# Substitutions in a minibinder against a bacterial adenine methyltransferase

The starting design is a 63-residue minibinder directed at a bacterial adenine methyltransferase. All structures and binding effects described here are computed, not measured.

Target sequence: MKTRPRPGRKLRGMMTSDRQDWGTPPAFMKWMEEEKSWIPNLDAAASIRNAKAPHFYSKTDDGLSKAWYGNVWLNPPFGTEIGSWLEKCAEEIKTNPLVKSIYVLIPARTDTKWFHEIVMPHAYLVYLIKGRFNFRFDEATPSANAPFPSMLVLYRKHKLPEAGVTTLDVPKEARGWGV

Starting binder: MKVYGITFDSEETAKEEMFEALEDILELRPDISKEEEKSLREMIESGDDLDKAFKELIELYKK

Structure prediction before any mutation:
């Protein structure tokens, strides 16, 4: 029996803020560079203030409608649109010769249709993250752990019939706002 | 070395990967003219402005 995730009040607040001060901790991006030798050139769903790469698509640009390229970072809006973003990742990695890889940070909702029908058939690896990411709603709000566990999904050029699943032990300081 | 924000080991590697991407794009887009193809190959080969060449690869891909 599947249970559908309900958007929590904290998650909706994070997604409906008119500020783009929250999102992926900068320490995590540095950790990715050090541990996976991976630096993005494109952030597919960002604002100028929180972009994790030198090129980015803003909400106005609409990254879903654009061609991607290189090494792509994606921390999509959490909510009903996650599936659409994952379909875009699958399409880009399958058909676009300009894309090298895509990393996506999303809630670890393994009970969803998009996990079973989009992630597992098309991604290369799913990393189930030990611990919780610490997100900020805005700069005046104390940080708090996300009300959900996270996973990191890797898309790359490959011919595997189904994604591998493994765990990832991210240091607490890399999962939070600090340093 | 960077081209359009993407890190490559060398200019030679960047050109090789851009030519490979062009070949794939031409298979996807048989409507691309020989004039467009030739212009872009020359731009990549010269290396004078690989950022511009990469941007044109993106435009060629998306139409």
């Amino acid at each position: 029996m599947k249970t559908r995730p309900r958007p929590g009040r904290k998650l909706r607040g994070m997604m409906t803020s008119d500020r783009q001060d929250w999102g992926t901790p900068p320490a995590f991006m540095k950790w990715m560079e050090e541990e996976k030798s991976w630096i993005p050139n494109l952030d597919a769903a960002a604002s100028i203030r929180n972009a994790k790469a030198p090129h980015f698509y803003s909400k106005t640009d609409d990254g879903l409608s654009k061609a991607w390229y290189g090494n792509v970072w994606l921390n999509p809006p959490f909510g009903t649109e996650i599936g659409s973003w994952l379909e875009k990742c699958a399409e880009e990695i399958k058909t676009n010769p300009l894309v090298k890889s895509i990393y996506v940070l999303i809630p670890a909702r393994t009970d969803t249709k998009w996990f079973h029908e989009i992630v597992m058939p098309h991604a290369y690896l799913v990393y189930l993250i030990k611990g919780r990411f610490n997100f900020r709603f805005d700069e005046a709000t104390p940080s708090a752990n996300a009300p959900f566990p996270s996973m990191l999904v890797l898309y790359r050029k490959h011919k595997l019939p189904e994604a591998g699943v493994t765990t990832l032990d991210v240091p607490k300081e890399a999962r939070g706002w600090g340093v | 070395m960077k081209v359009y924000g993407i890190t490559f080991d060398s200019e030679e590697t960047a050109k090789e990967e851009m030519f490979e991407a062009l070949e794939d794009i031409l298979e996807l887009r048989p409507d691309i003219s020989k004039e467009e193809e030739k212009s872009l190959r020359e731009m990549i080969e010269s290396g004078d402005d690989l950022d511009k060449a990469f941007k044109e690869l993106i435009e060629l891909y998306k139409k």

The binder sits mainly on target loops. Its first and third helices surround target P97 and L98, with F54 and I58 also reaching target Y69. Near the binder's N-terminus, Y4 and I6 lie against target H55, Y69, N41 and G70. Binder E17 forms a salt bridge with target K100, and binder Y61 hydrogen-bonds to target T95. Substitutions always refer to the binder.

## L28V+I58V

L28 in helix 1 grazes target T95 and P97, while I58 in helix 3 rests against Y69 and L98. Think of this pair as a predicted downgrade to binding. The variant has no reliable placement, possibly because shorter side chains leave hydrophobic gaps. The starting design remains the running best.

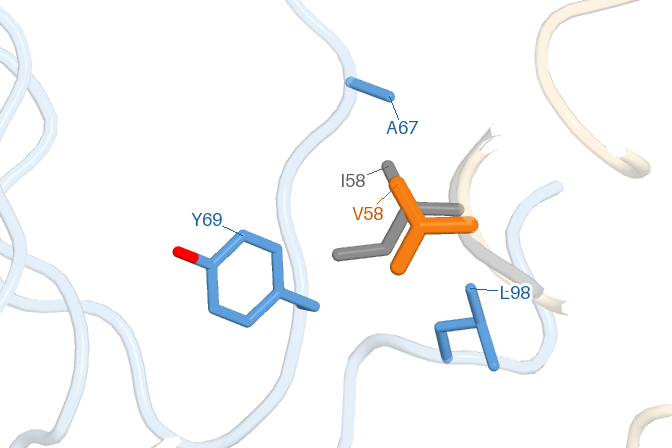
I58V near target A67, Y69 and L98, with the old side chain gray, the new one orange and target residues blue. The close-ups each come from a single predicted structure, whose polar contacts are dashed; the text follows the consensus of the predictions, so the two can differ.

## L28Q+E56N

L28 only brushes target T95 and P97, and E56 in helix 3 makes no lasting target contact. Under L28Q+E56N, the predicted interface becomes much stronger, making this the running best.

Q28 hydrogen-bonds to the target's T95 backbone, while N56 stays off the interface. Binder I6 and F8 now reach target K100 and binder A21 meets P97, although binder I25 loses L98. Glutamine's amide plausibly suits an exposed backbone better than leucine does, but neither substitution is tested alone.

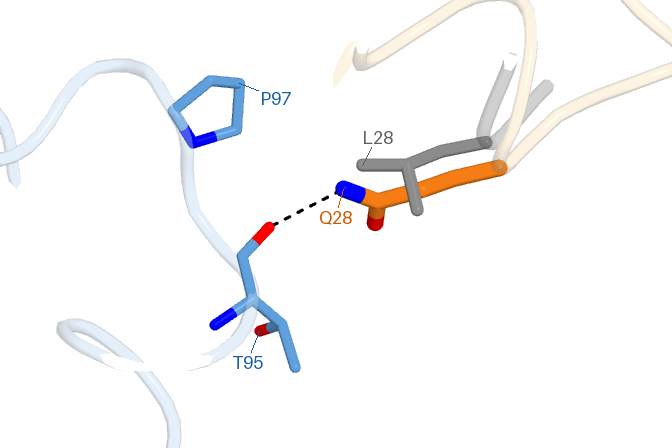
L28Q beside target T95 and P97.

## D24M+Q28L

In helix 1, D24 lies against target P97 and Q28 bonds to the T95 backbone. With D24M+Q28L, the binder is expected to bind far less tightly. No dependable pose emerges. Leucine cannot supply the hydrogen bond, and methionine may crowd the proline.

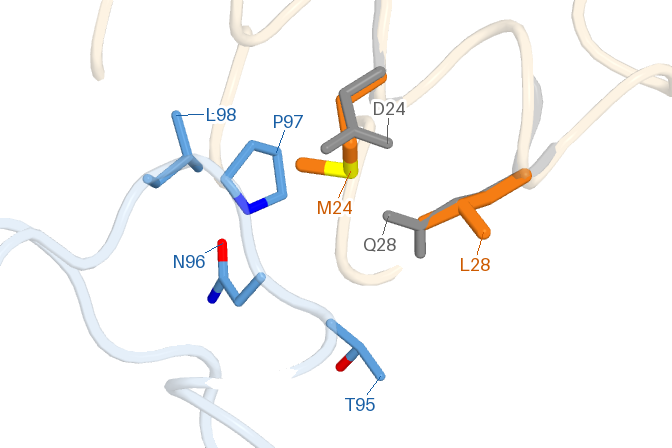
D24M+Q28L overlaid on the earlier design's pose, with target T95, N96, P97 and L98.

## E17Y+K62R

E17 in helix 1 pairs with target K100, while K62 in helix 3 contacts target A67 and hydrogen-bonds to the S65 backbone. Think of these substitutions as a large predicted downgrade.

The binder shifts. Y17 lies against L98 and K100 and bonds to the L98 backbone, while R62 keeps only A67. Binder I6 and F8 lose K100, and Y61 loses its bond to T95. The new contacts apparently do not make up for the salt bridge and these other losses.

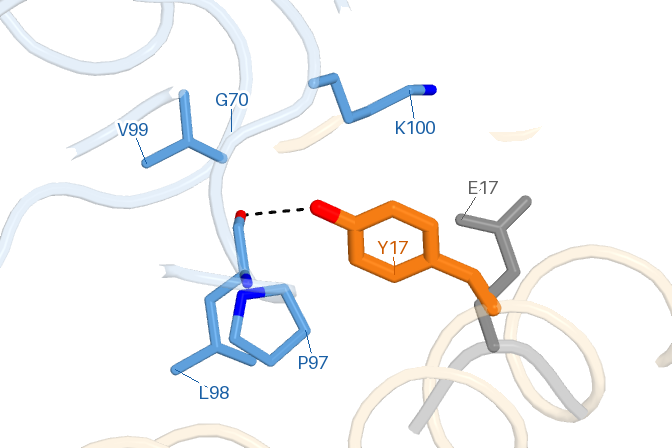
E17Y among target G70, P97, L98, V99 and K100.

## Y4V+E17M

Loop residue Y4 leans on target H55 and Y69 and bonds to H55 through its own backbone; E17 pairs with K100. Under Y4V+E17M, the modelled interface becomes much weaker. The binder's position is uncertain, perhaps because an aromatic surface and a charge pair disappear together.

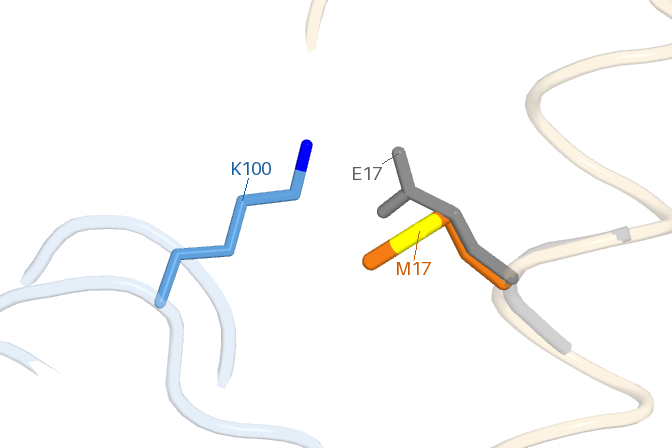
E17M superimposed on the earlier design's pose, near target K100.

## F19L+D24T

Both positions are in helix 1, where F19 has no persistent target contact and D24 meets target P97. With F19L+D24T, the binder is expected to bind more tightly, and the variant becomes the running best.

T24 still meets P97, and L19 remains outside the interface, so the contacts do not explain the gain. A compact, uncharged side chain may suit the proline ring, or L19 may act through the fold.

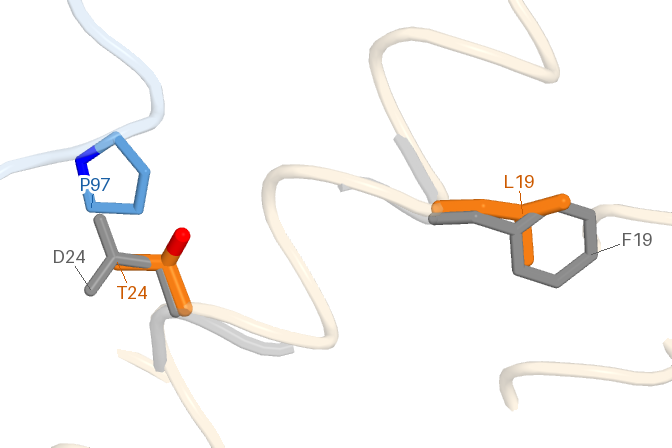
D24T and F19L, shown with target P97.

## D9P+T24E

D9 lies in a loop without regular target contact, and T24 rests on target P97. Think of D9P+T24E as a major predicted downgrade. The complex cannot be placed with confidence. Proline may distort the loop, or glutamate may be too long for the space beside P97.

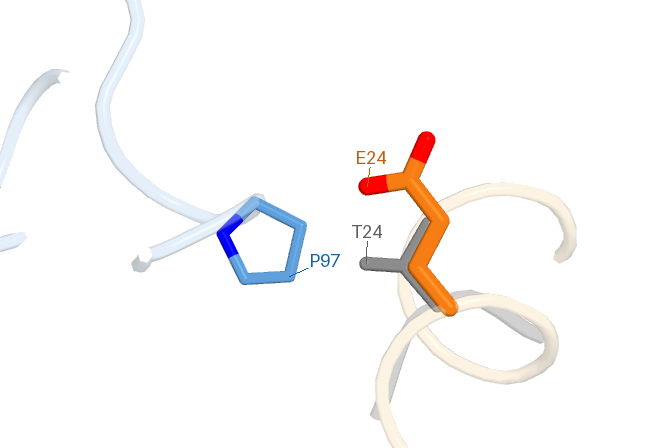
T24E overlaid on the earlier design's pose, beside target P97.

## Q28L+D48E

Q28 bonds to the target's T95 backbone, whereas loop residue D48 is off the interface. Under Q28L+D48E, the predicted interface becomes far weaker.

L28 merely skims T95 and P97, and E48 makes no lasting contact. Since D48E is conservative, the missing hydrogen bond is the likelier cause, consistent with the other variants at position 28.

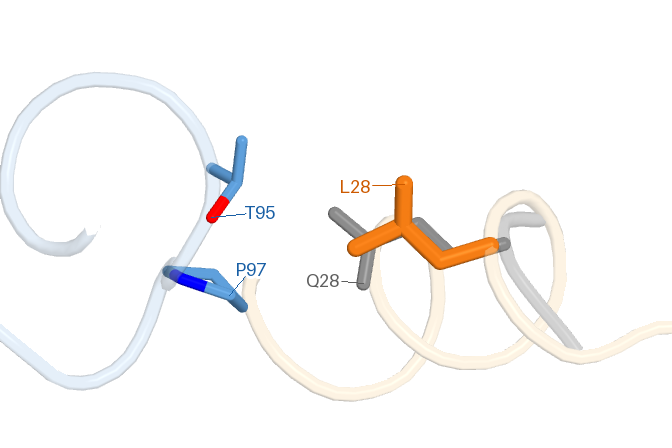
Q28L next to target T95 and P97.

## G5D+F8Y

Loop residue G5 lightly contacts target N41 and H55, and F8 in strand 2 lies against K100. With G5D+F8Y, the binder is expected to bind more tightly, giving a new running best.

D5 nestles against target P54 and H55 and hydrogen-bonds to the histidine. Y8 only grazes K100, and binder Y61 loses its bond to T95. The gain probably comes from aspartate offering a polar partner where glycine has no side chain, though the two effects are not separated.

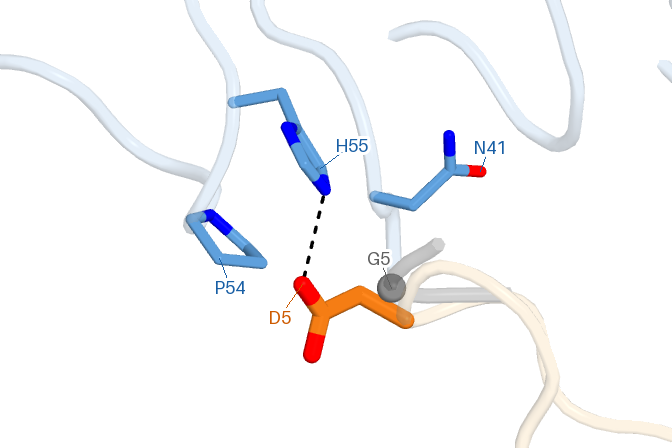
G5D with target N41, P54 and H55.

## E17D+Y61L

E17 pairs with target K100, and Y61 in helix 3 spans target A67, N96 and P97. Think of this combination as a substantial predicted downgrade.

D17 preserves the salt bridge, but L61 trades all three partners for L98. This suggests that the broad aromatic ring matters, although the shorter acid may also contribute.

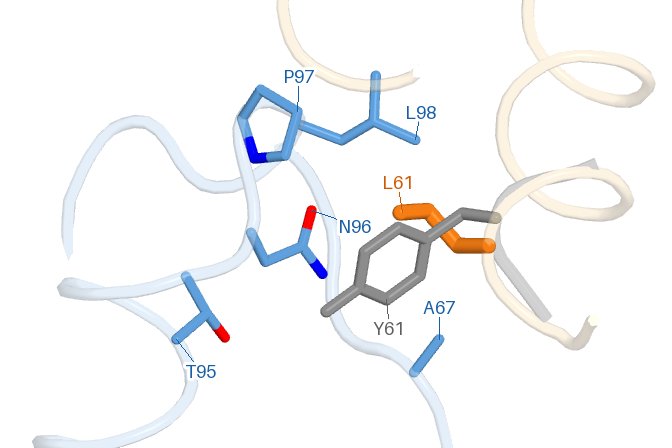
Y61L among target A67, T95, N96, P97 and L98.

## I6F+L57F

I6 in strand 2 fits against target N41, G70 and K100, and L57 in helix 3 meets L98. Under I6F+L57F, the computed interface becomes much weaker. No convincing binding arrangement is found; either ring may be too bulky for its site.

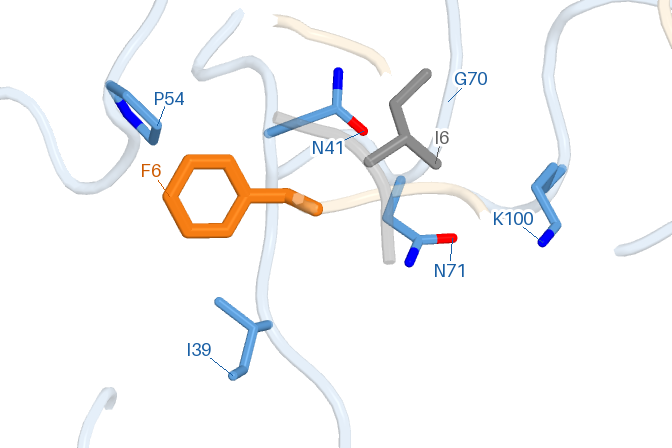
I6F with target I39, N41, P54, G70, N71 and K100.

## Y8G+I58P

Y8 has slight contact with target K100, while I58 covers Y69 and L98. With Y8G+I58P, the binder is expected to bind much less tightly. Its placement is unresolved. Proline likely disrupts helix 3 and its hydrophobic contacts, and glycine may loosen the strand.

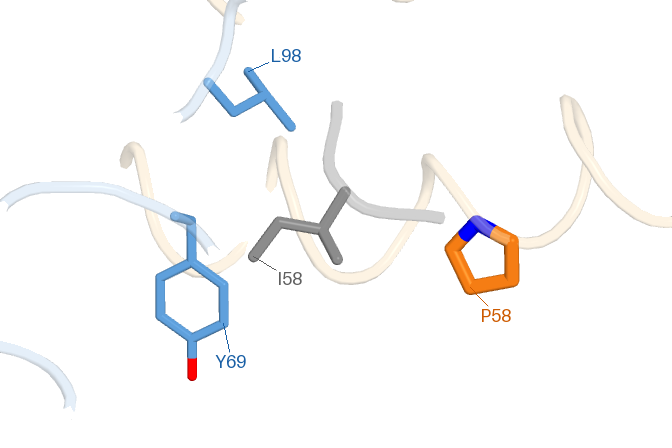
I58P superimposed on the earlier design's pose, with target Y69 and L98.

## I6N+L57V

I6 contacts target N41, G70 and K100, and L57 contacts L98. Think of I6N+L57V as a steep predicted downgrade.

V57 retains L98, but N6 instead meets target I39 and hydrogen-bonds with P40 and N71. The binder's first three residues gain contacts with target P54, H55 and N41, while Y4 loses its packing against H55 and Y69, and D5 loses P54. Isoleucine may be what holds this segment in register.

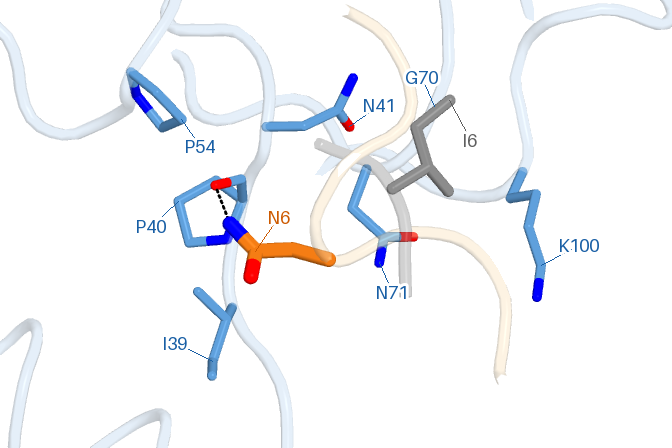
I6N with target I39, P40, N41, P54, G70, N71 and K100.

## T24D+F54Y

T24 sits against target P97, and F54 in helix 3 against Y69 and L98. Under T24D+F54Y, the predicted interface becomes far weaker. No trustworthy pose results. Earlier designs dock with D24, so suspicion falls more on the tyrosine hydroxyl, which may fit poorly in this hydrophobic patch.

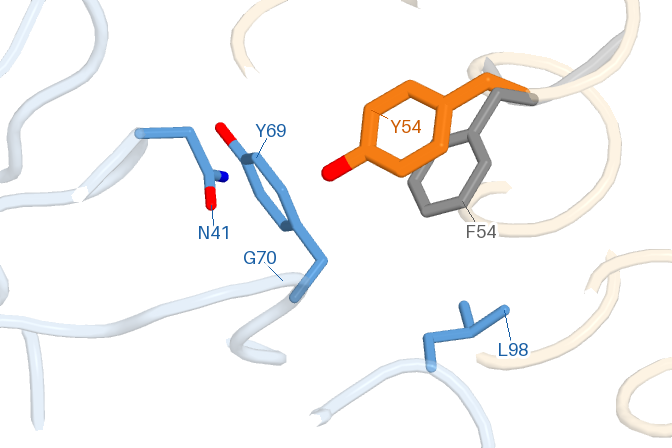
F54Y overlaid on the earlier design's pose, with target N41, Y69, G70 and L98.

## E17F+F54L

E17 supplies the salt bridge to target K100, and F54 covers Y69 and L98. With E17F+F54L, the binder is expected to bind far less tightly.

F17 rests against L98 and K100 without a charge pair, while L54 loses Y69 and scarcely reaches L98. Binder T7 gains a backbone hydrogen bond to K100, and binder Y61 gains L98, but these seemingly fail to offset the losses.

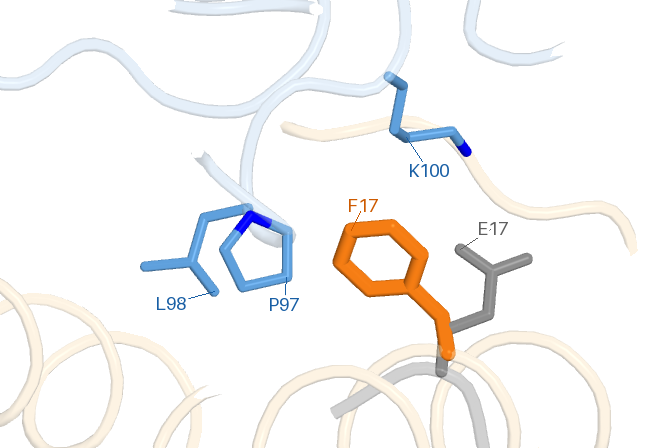
E17F near target P97, L98 and K100.

## What the predictions favor

The overall best design carries G5D+F8Y+F19L+D24T+L28Q+E56N. Its predicted binding is much better than that of the starting design, and its interface is modelled with confidence.

Final binder: MKVYDITYDSEETAKEEMLEALETILEQRPDISKEEEKSLREMIESGDDLDKAFKNLIELYKK

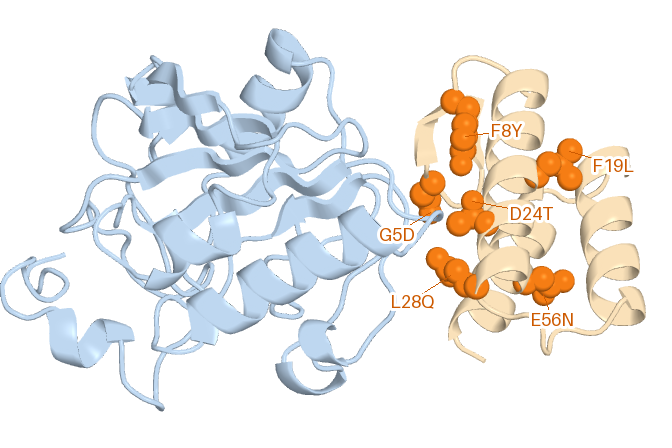
The final complex, with the target pale blue, the binder pale orange and side chains that differ from the start as orange spheres.

Because substitutions come in pairs, individual preferences remain inferences. The predictions favor hydrophobic coverage of target Y69 and L98 by binder F54, L57 and I58, with Y61 spanning target A67, N96 and P97. Binder A21, I25 and a compact T24 complete the contact with P97, while Y4 and I6 hold the N-terminal segment against the target.

Around this core, they favor well-placed polar groups: binder Q28 for the target's T95 backbone, D5 for H55 and E17 for K100. Changes to avoid include removing these polar partners, resizing the hydrophobic side chains, placing long residues at binder position 24 and putting proline in helix 3.